Fitting a helical minibinder to a Corynebacterium effector binding domain

How do you grip a surface where charged and oily side chains sit side by side? Nonpolar groups gain from being covered, while charges resist giving up their water. That was the problem posed by our target, a bacterial transcription activator effector binding domain-containing protein from Corynebacterium.

The target sequence was: MNQITLPAHSTLVAHDTVGPDALREFFDHYYPLLHEFTESVGVLPQAARAYYFSPPGEAFDIAAGFVIADEDLDLIAPLIDDIGDGHVSLKRFEEIEAVVKRVTCAYSDLGAQWDEFAAATEADGHAVDRLLIEEYVTMGDDQDAPVTNLFIPLTRPQ

The starting binder, 66 residues long, was: GDEELRELFAEGMAKAEEFYRENKDRFSPEVRERKESLFREYRENPDSVLEQYGAVYMFVLWRLKR

Computed backbone of the complex, before any changes:
């Protein structure tokens, strides 16, 4: 089980509660919109991530977007309202300890990967009950299957 | 590399450099130096800069095609 420190960071996100059937449309709408914004203000995002704040079930409480370097935050923050979308914000994430699993699979297979990773994490003695993080790594060697980092924060047993 | 990725990234870099030039006084001296160094490196070795930042652009390109 690979454990890392995920540093404190800020992510320009679209944040909403969406049903499972709407998740793909949410990503397809917002990632291009946020990308167009970062281009217009001359910022190069550092990573693409999705943050799931509730257990999977009837709906996803999700923030999805681009990690922004700390030196660019003062530039972006006053311009966010110009996007004209109330779901968009700059969200700060504090440093955490997490376990990470790097997977190479179609995005439609991520659910099965999460089930396996969550089960292994629980078997290793850690609760899986809060924030789950996907980081989309597209510079892998396999052009037919995306590479995704999955993060499970290490939490207190509750 | 994909030719589409290089074209998308080149467009992003050009917009970033134009915005920087038009707004240079809004940046701290430290940020100015980092941005100028990035733009210089891109002119000298575009594939190296693409390798550092291209994953996000590949992800966006994939979404736009779908």
């Amino acid at each position: 089980m690979n454990q890392i420190t995920l540093p404190a960071h800020s992510t320009l996100v679209a944040h909403d509660t969406v049903g499972p059937d709407a998740l793909r449309e949410f990503f397809d709408h917002y990632y291009p919109l946020l990308h167009e914004f970062t281009e217009s203000v001359g910022v190069l995002p550092q990573a693409a991530r999705a943050y799931y704040f509730s257990p999977p079930g009837e709906a996803f409480d999700i923030a999805a977007g681009f990690v922004i370097a700390d030196e660019d935050l003062d530039l972006i923050a006053p311009l966010i309202d110009d996007i004209g979308d109330g779901h968009v914000s700059l969200k700060r994430f504090e440093e955490i300890e997490a376990v990470v699993k790097r997977v190479t699979c179609a995005y439609s297979d991520l659910g099965a990967q999460w089930d396996e990773f969550a089960a292994a994490t629980e078997a290793d003695g850690h609760a899986v009950d809060r924030l789950l993080i996907e980081e989309y790594v597209t510079m892998g060697d396999d052009q037919d299957a995306p590479v995704t980092n999955l993060f499970i924060p290490l939490t207190r047993p509750q | 590399g994909d030719e589409e990725l290089r074209e998308l990234f080149a467009e992003g870099m050009a917009k970033a450099e134009e915005f920087y030039r038009e707004n240079k006084d809004r940046f701290s001296p430290e940020v100015r130096e980092r941005k100028e160094s990035l733009f210089r490196e891109y002119r000298e070795n575009p594939d190296s800069v693409l390798e550092q930042y291209g994953a996000v652009y590949m992800f966006v390109l994939w979404r736009l095609k779908r």

Computation, rather than experiment, supplied every structure and decided whether a mutation strengthened, weakened or preserved binding. Each round began from the best design so far and was compared with it.

The first round put valine in place of Met13 and leucine in place of Val56. Met13, in the binder's first helix, rested on target Leu44, and Val56, in the third, lay against target Pro45, Gln46, Ala47 and Phe66. Together the mutations had a neutral influence on predicted binding. The shorter Val13 only grazed Leu44, while Leu56 traded Gln46 for target Ala48. Both may have been harmless, or their effects may have cancelled. Neither was kept.

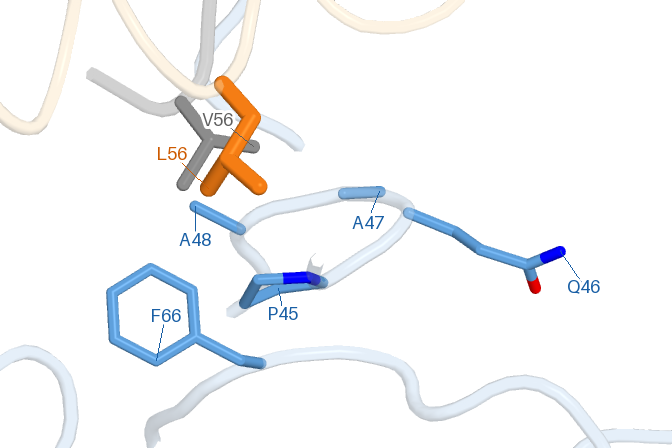
Leucine in place of Val56 near target Pro45, Gln46, Ala47, Ala48 and Phe66, with the old side chain gray, the new one orange and target residues blue. In every panel, a dashed line is a polar contact in that particular model; the discussion ignores those that don't recur across predictions.

Round two tried methionine in place of Lys35, a second-helix residue that formed a salt bridge with target Asp72. Per the model, this probably lowered affinity. The variant could not be placed reliably on the target, so its contacts were unknown, but methionine has no charge to offer an aspartate, and that likely mattered. Lysine stayed.

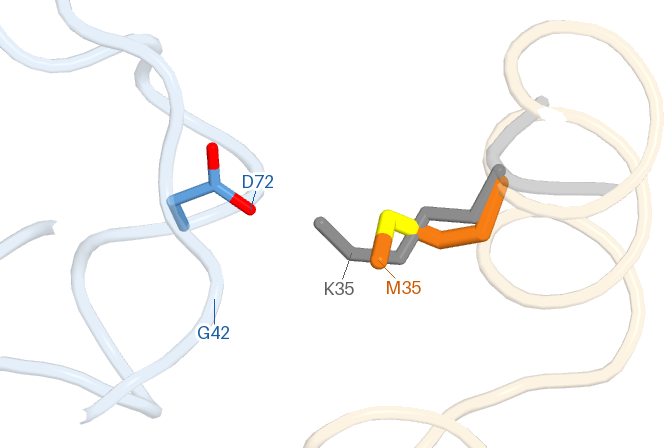
Methionine in place of Lys35, laid onto the earlier design's pose, near target Gly42 and Asp72.

Next came glutamate in place of Met58, which sat in the third helix without any lasting contact with the target. The computed effect on binding was favorable, making this the best design so far. Glu58 lay against target Met139, and binder Ala16 and Asn23 picked up target Leu44 and Leu75, although binder Lys15 lost its salt bridge to target Glu39. Perhaps a polar side chain better suited a partly exposed position.

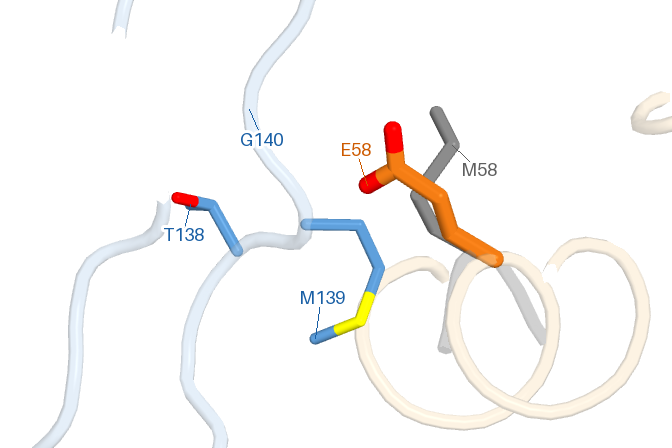
Glutamate in place of Met58, beside target Thr138, Met139 and Gly140.

Round four put asparagine in place of Val60, a third-helix residue nestled against target His35 and Phe66. The substitution reduced predicted affinity and was dropped. Asn60 made a hydrogen bond to His35 but let go of Phe66. That bond probably could not repay the lost nonpolar contact and the cost of stripping water from an amide.

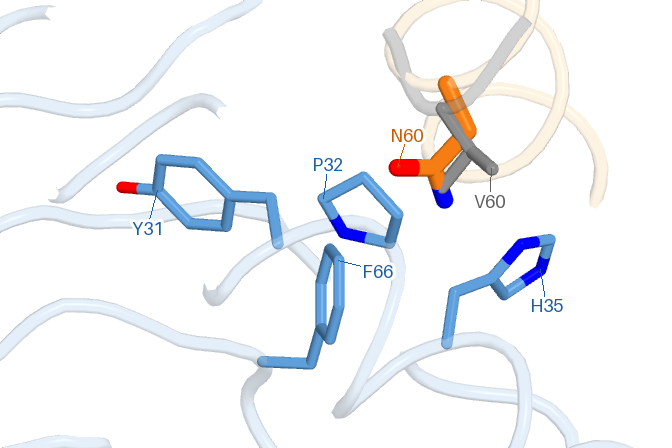
Asparagine in place of Val60, among target Tyr31, Pro32, His35 and Phe66.

In round five, isoleucine went in place of Leu38, which just brushed target Leu44 from the second helix. Relative to the best design so far, modelled affinity decreased, so leucine remained. Ile38 touched Leu44 just as lightly, leaving no clear local explanation. Branching close to the backbone may have suited the helix less well.

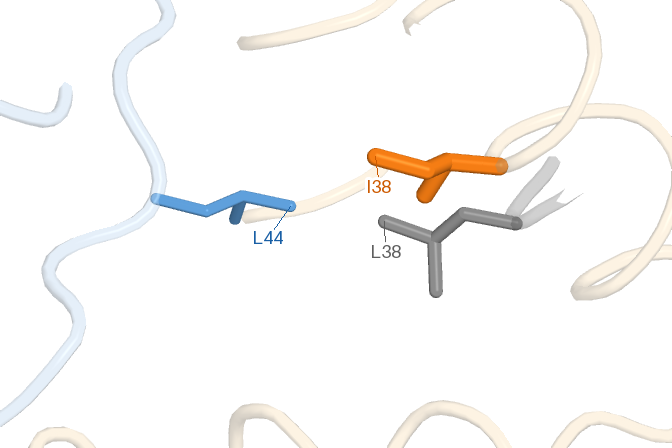
Isoleucine in place of Leu38, near target Leu44.

Round six tried leucine in place of Glu58, the third-helix neighbor of target Met139. For this variant, predicted affinity declined, and glutamate was retained. Leu58 reached both Thr138 and Met139 on the target, so wider contact was not enough. With methionine and leucine both ranking below glutamate, the position seemed to prefer polarity or negative charge.

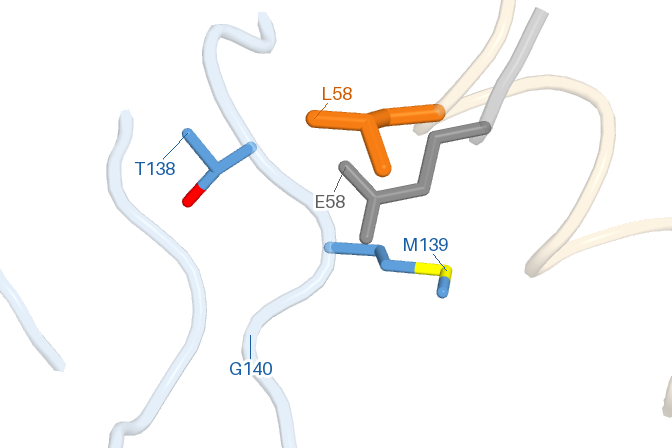
Leucine in place of Glu58, beside target Thr138, Met139 and Gly140.

Then came asparagine in place of Tyr57. This third-helix tyrosine spread across target His35, Leu44 and Pro45 and made a hydrogen bond to Glu39. The mutation was predicted to disfavor binding strongly and was discarded. Asn57 managed only a hydrogen bond to His35. In this design, the small amide apparently could not make up for the ring's packing and the link to Glu39.

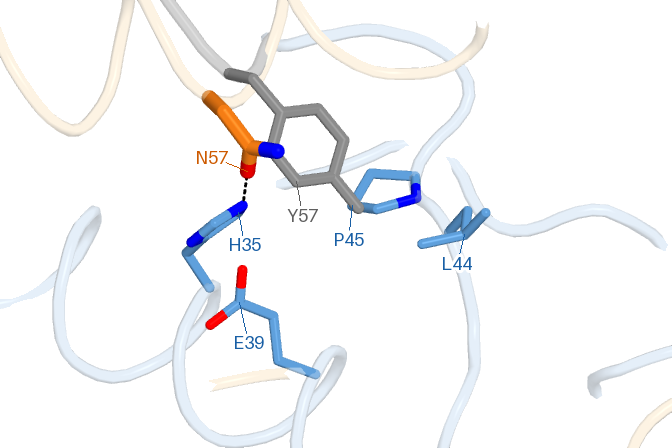
Asparagine in place of Tyr57, with target His35, Glu39, Leu44 and Pro45.

Round eight put isoleucine in place of Val56, which now touched target Pro45, Ala47 and Phe66. According to the model, this probably lowered affinity, and valine stayed. Ile56 added target Gln46, but binder Tyr57 lost its hydrogen bond to target Glu39. The extra bulk may have nudged its neighbors out of position.

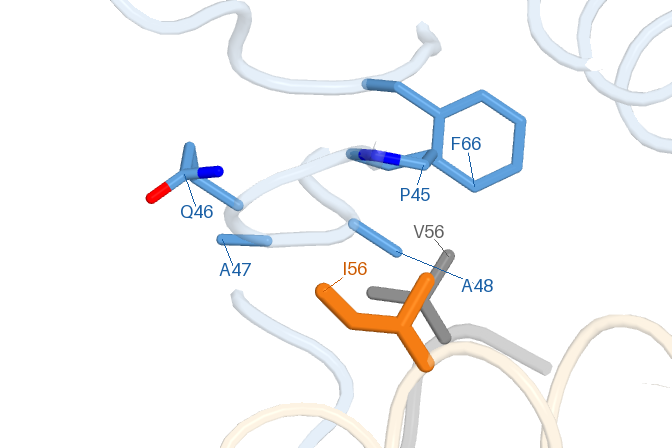
Isoleucine in place of Val56, against target Pro45, Gln46, Ala47, Ala48 and Phe66.

Round nine moved to the first helix, with arginine in place of Glu11, whose carboxylate lay close to that of target Glu39. The predicted effect on binding was strongly favorable, and this became the best design so far. Arg11 leaned on Glu39 and formed a salt bridge with it, while binder Tyr57 gave up its hydrogen bond to Glu39 and its contact with target Leu44. Turning repulsion into attraction was the likely source of the gain.

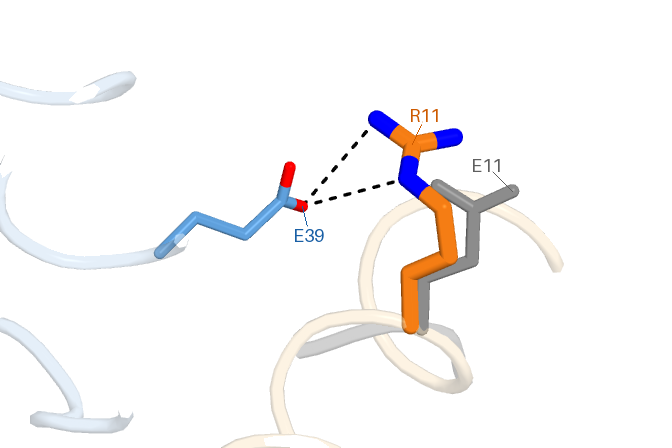
Arginine in place of Glu11, next to target Glu39.

Round ten tried leucine in place of Ala55, which met target Val137 from the third helix. The substitution reduced computed affinity and was set aside. Leu55 still touched only Val137, so the contacts did not explain the loss, though room may have been limited.

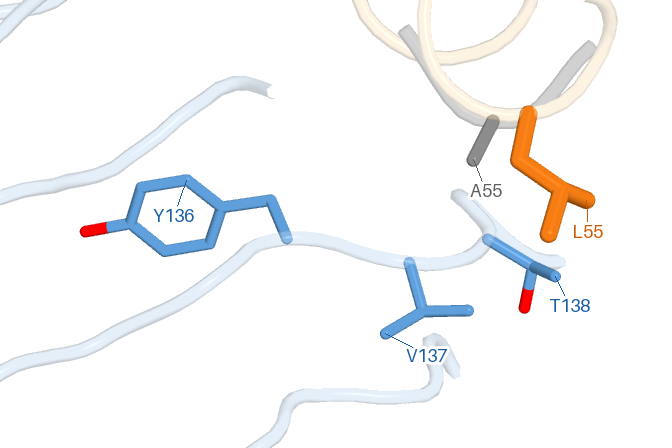
Leucine in place of Ala55, by target Tyr136, Val137 and Thr138.

Round eleven combined methionine in place of Lys35, the salt-bridge partner of target Asp72, with glutamate in place of Ala55, the neighbor of target Val137. Against the best design so far, predicted affinity decreased sharply, and neither was kept. No trustworthy bound arrangement emerged. Since Met35 alone had cost less in an earlier design, a charge beside the nonpolar Val137 may have compounded the loss of the salt bridge.

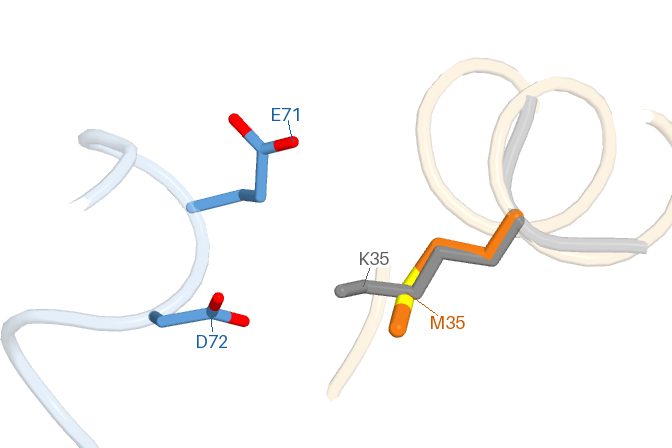
Methionine in place of Lys35, laid onto the earlier design's pose, near target Glu71 and Asp72.

Round twelve paired valine in place of Phe19 with isoleucine in place of Val56. From the first helix, Phe19 covered target Val41, Gly42, Val43 and Leu75, while Val56 met target Pro45, Ala47 and Phe66. For this variant, modelled affinity held steady, and the pair was not adopted. Val19 lost Val43, and Ile56 again reached target Gln46. Given that Ile56 alone had ranked lower, Val19 may have compensated, although the binder had since acquired Arg11.

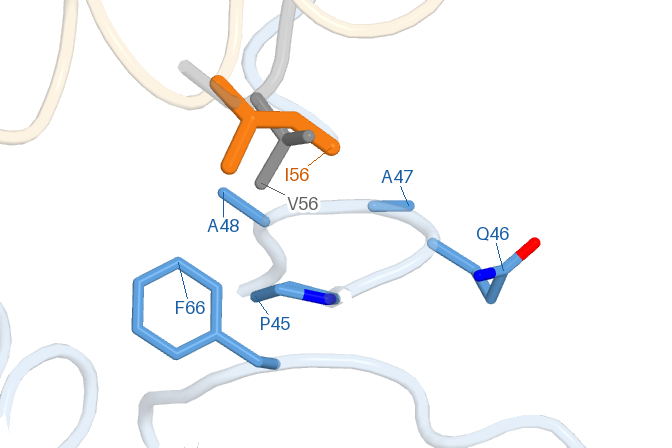
Isoleucine in place of Val56, with target Pro45, Gln46, Ala47, Ala48 and Phe66.

Round thirteen put valine in place of Met13, which lay on target Leu44, and isoleucine in place of Phe19, which spanned target Val41 through Val43 and Leu75. These first-helix mutations favored binding in the model, and both entered the best design so far. Val13 held on to Leu44, Ile19 kept all but Val43, and binder Ala16 regained target Gly42. Smaller side chains may have let the helix seat more comfortably, but neither mutation could be credited alone.

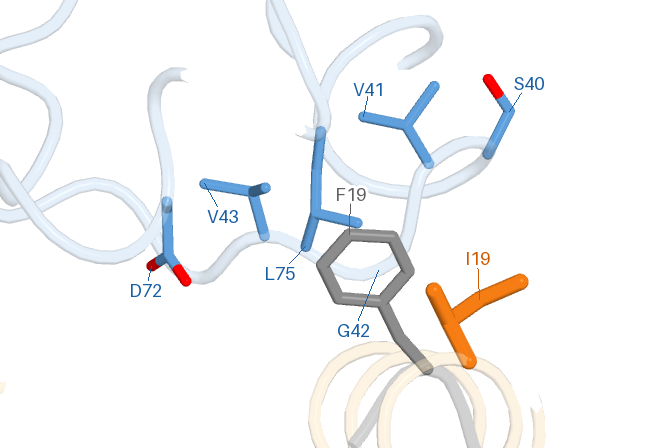
Isoleucine in place of Phe19, near target Ser40, Val41, Gly42, Val43, Asp72 and Leu75.

Round fourteen brought threonine in place of Tyr57 and phenylalanine in place of Trp62, both in the third helix. Tyr57 by now rested only on target Pro45, and Trp62 on target Tyr107 and Met139. Per the model, the pair probably did not alter affinity, and it was not carried forward. Phe62 preserved both contacts, while Thr57 merely skimmed target His35. The tyrosine may have mattered less once binder Arg11 had taken over target Glu39.

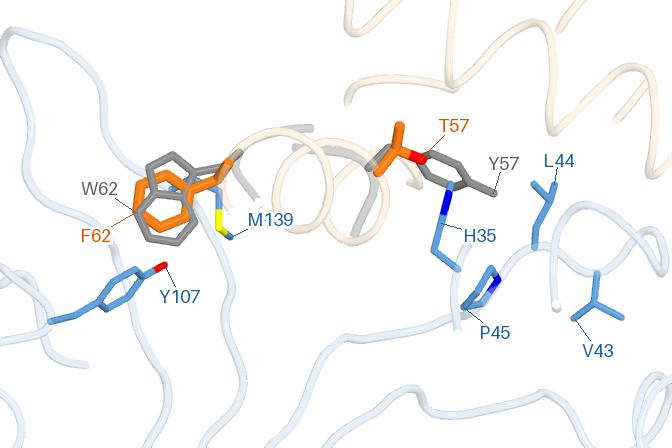
Phenylalanine in place of Trp62 and threonine in place of Tyr57, with target His35, Leu44, Pro45, Tyr107 and Met139.

Next was valine in place of Phe59, whose ring extended from the third helix to target Tyr31, Ala48, Tyr136 and Met139. The computed effect on binding was neutral, and phenylalanine stayed. Val59 kept only Tyr31 and Met139, but its neighbors may have taken up the slack: binder Val56 reached Ala48, and binder Glu58 made a hydrogen bond to the backbone of Met139.

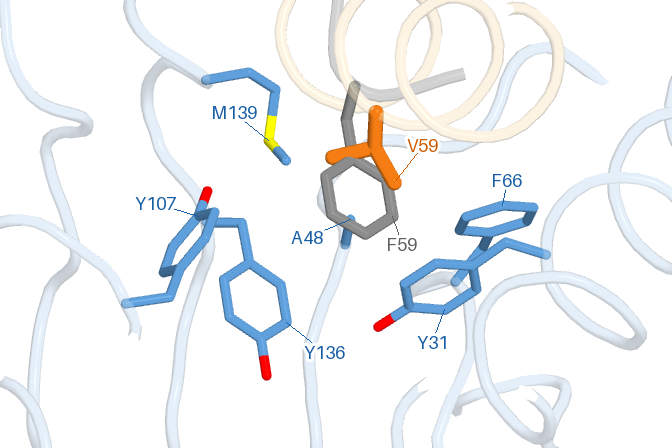
Valine in place of Phe59, among target Tyr31, Ala48, Tyr136 and Met139.

Round sixteen put isoleucine in place of the binder's Phe27, a loop residue lying on target Leu75, and proline in place of Phe59, with its contacts to target Tyr31, Ala48, Tyr136 and Met139. The substitutions greatly reduced predicted affinity and were dropped. Ile27 had no stable contact, Pro59 lost Met139, and binder Val60 came away from target Phe66. Proline lacks a backbone amide hydrogen and may have distorted the third helix, though the loop mutation could have shared the blame.

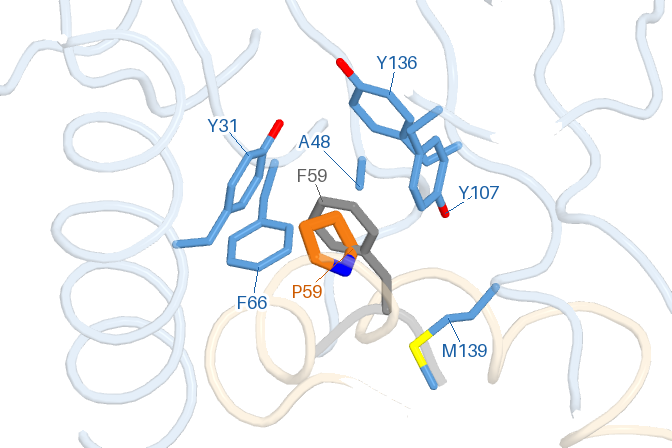
Proline in place of Phe59, among target Tyr31, Ala48, Phe66, Tyr136 and Met139.

Round seventeen tried arginine in place of Lys15, which ran along target Glu39 and Ser40 from the first helix. Compared with the best design so far, expected affinity was maintained, and lysine remained. Arg15 exchanged that packing for a hydrogen bond to the backbone of Ser40, apparently an even trade.

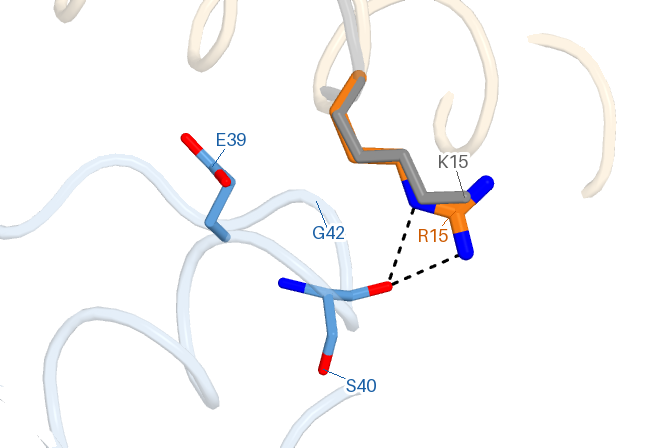
Arginine in place of Lys15, near target Glu39, Ser40 and Gly42.

The best design overall was therefore the one from round thirteen, predicted to bind far better than the start. It carried arginine in place of Glu11, valine in place of Met13, isoleucine in place of Phe19 and glutamate in place of Met58.

Its sequence was: GDEELRELFARGVAKAEEIYRENKDRFSPEVRERKESLFREYRENPDSVLEQYGAVYEFVLWRLKR

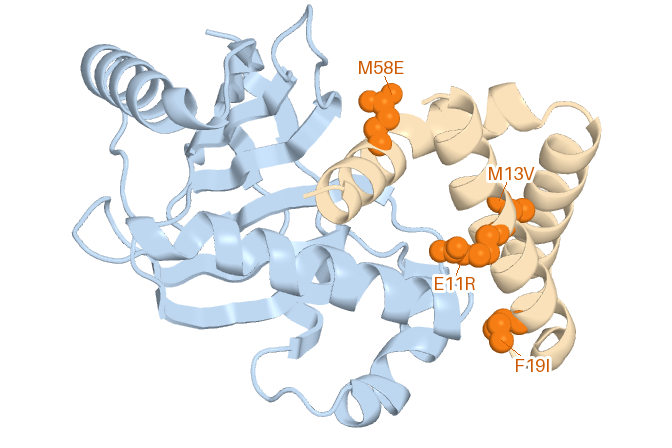
The whole final complex, with the target pale blue, the binder pale orange and side chains that differ from the start as orange spheres.

So what did this target want? The predictions favored positive charges facing its acids: binder Arg11 at Glu39 and Lys35 at Asp72. Binder Arg34 and Arg63 likewise paired with target Glu71 and Asp28, though neither was varied. Compact nonpolar residues at binder positions 13 and 19 were favored as a pair, covering target Leu44, Val41 and Leu75.

The binder's third helix carried most of the nonpolar interface. There the predictions favored a small alanine at 55, valines at 56 and 60 against target Phe66, and glutamate at 58, even though it had no steady contact in the final complex. Aromatic rings at 57, 59 and 62 served well, but the final design tolerated valine at 59, or threonine at 57 together with phenylalanine at 62.

The predictions argued against an acid facing target Glu39 and, on the binder, against removing the charge at 35, asparagine at 57 or 60, leucine at 55 or 58, and isoleucine alone at 38 or 56. Less certainly, since they came together, they also disfavored proline in the third helix and removing the ring at binder position 27.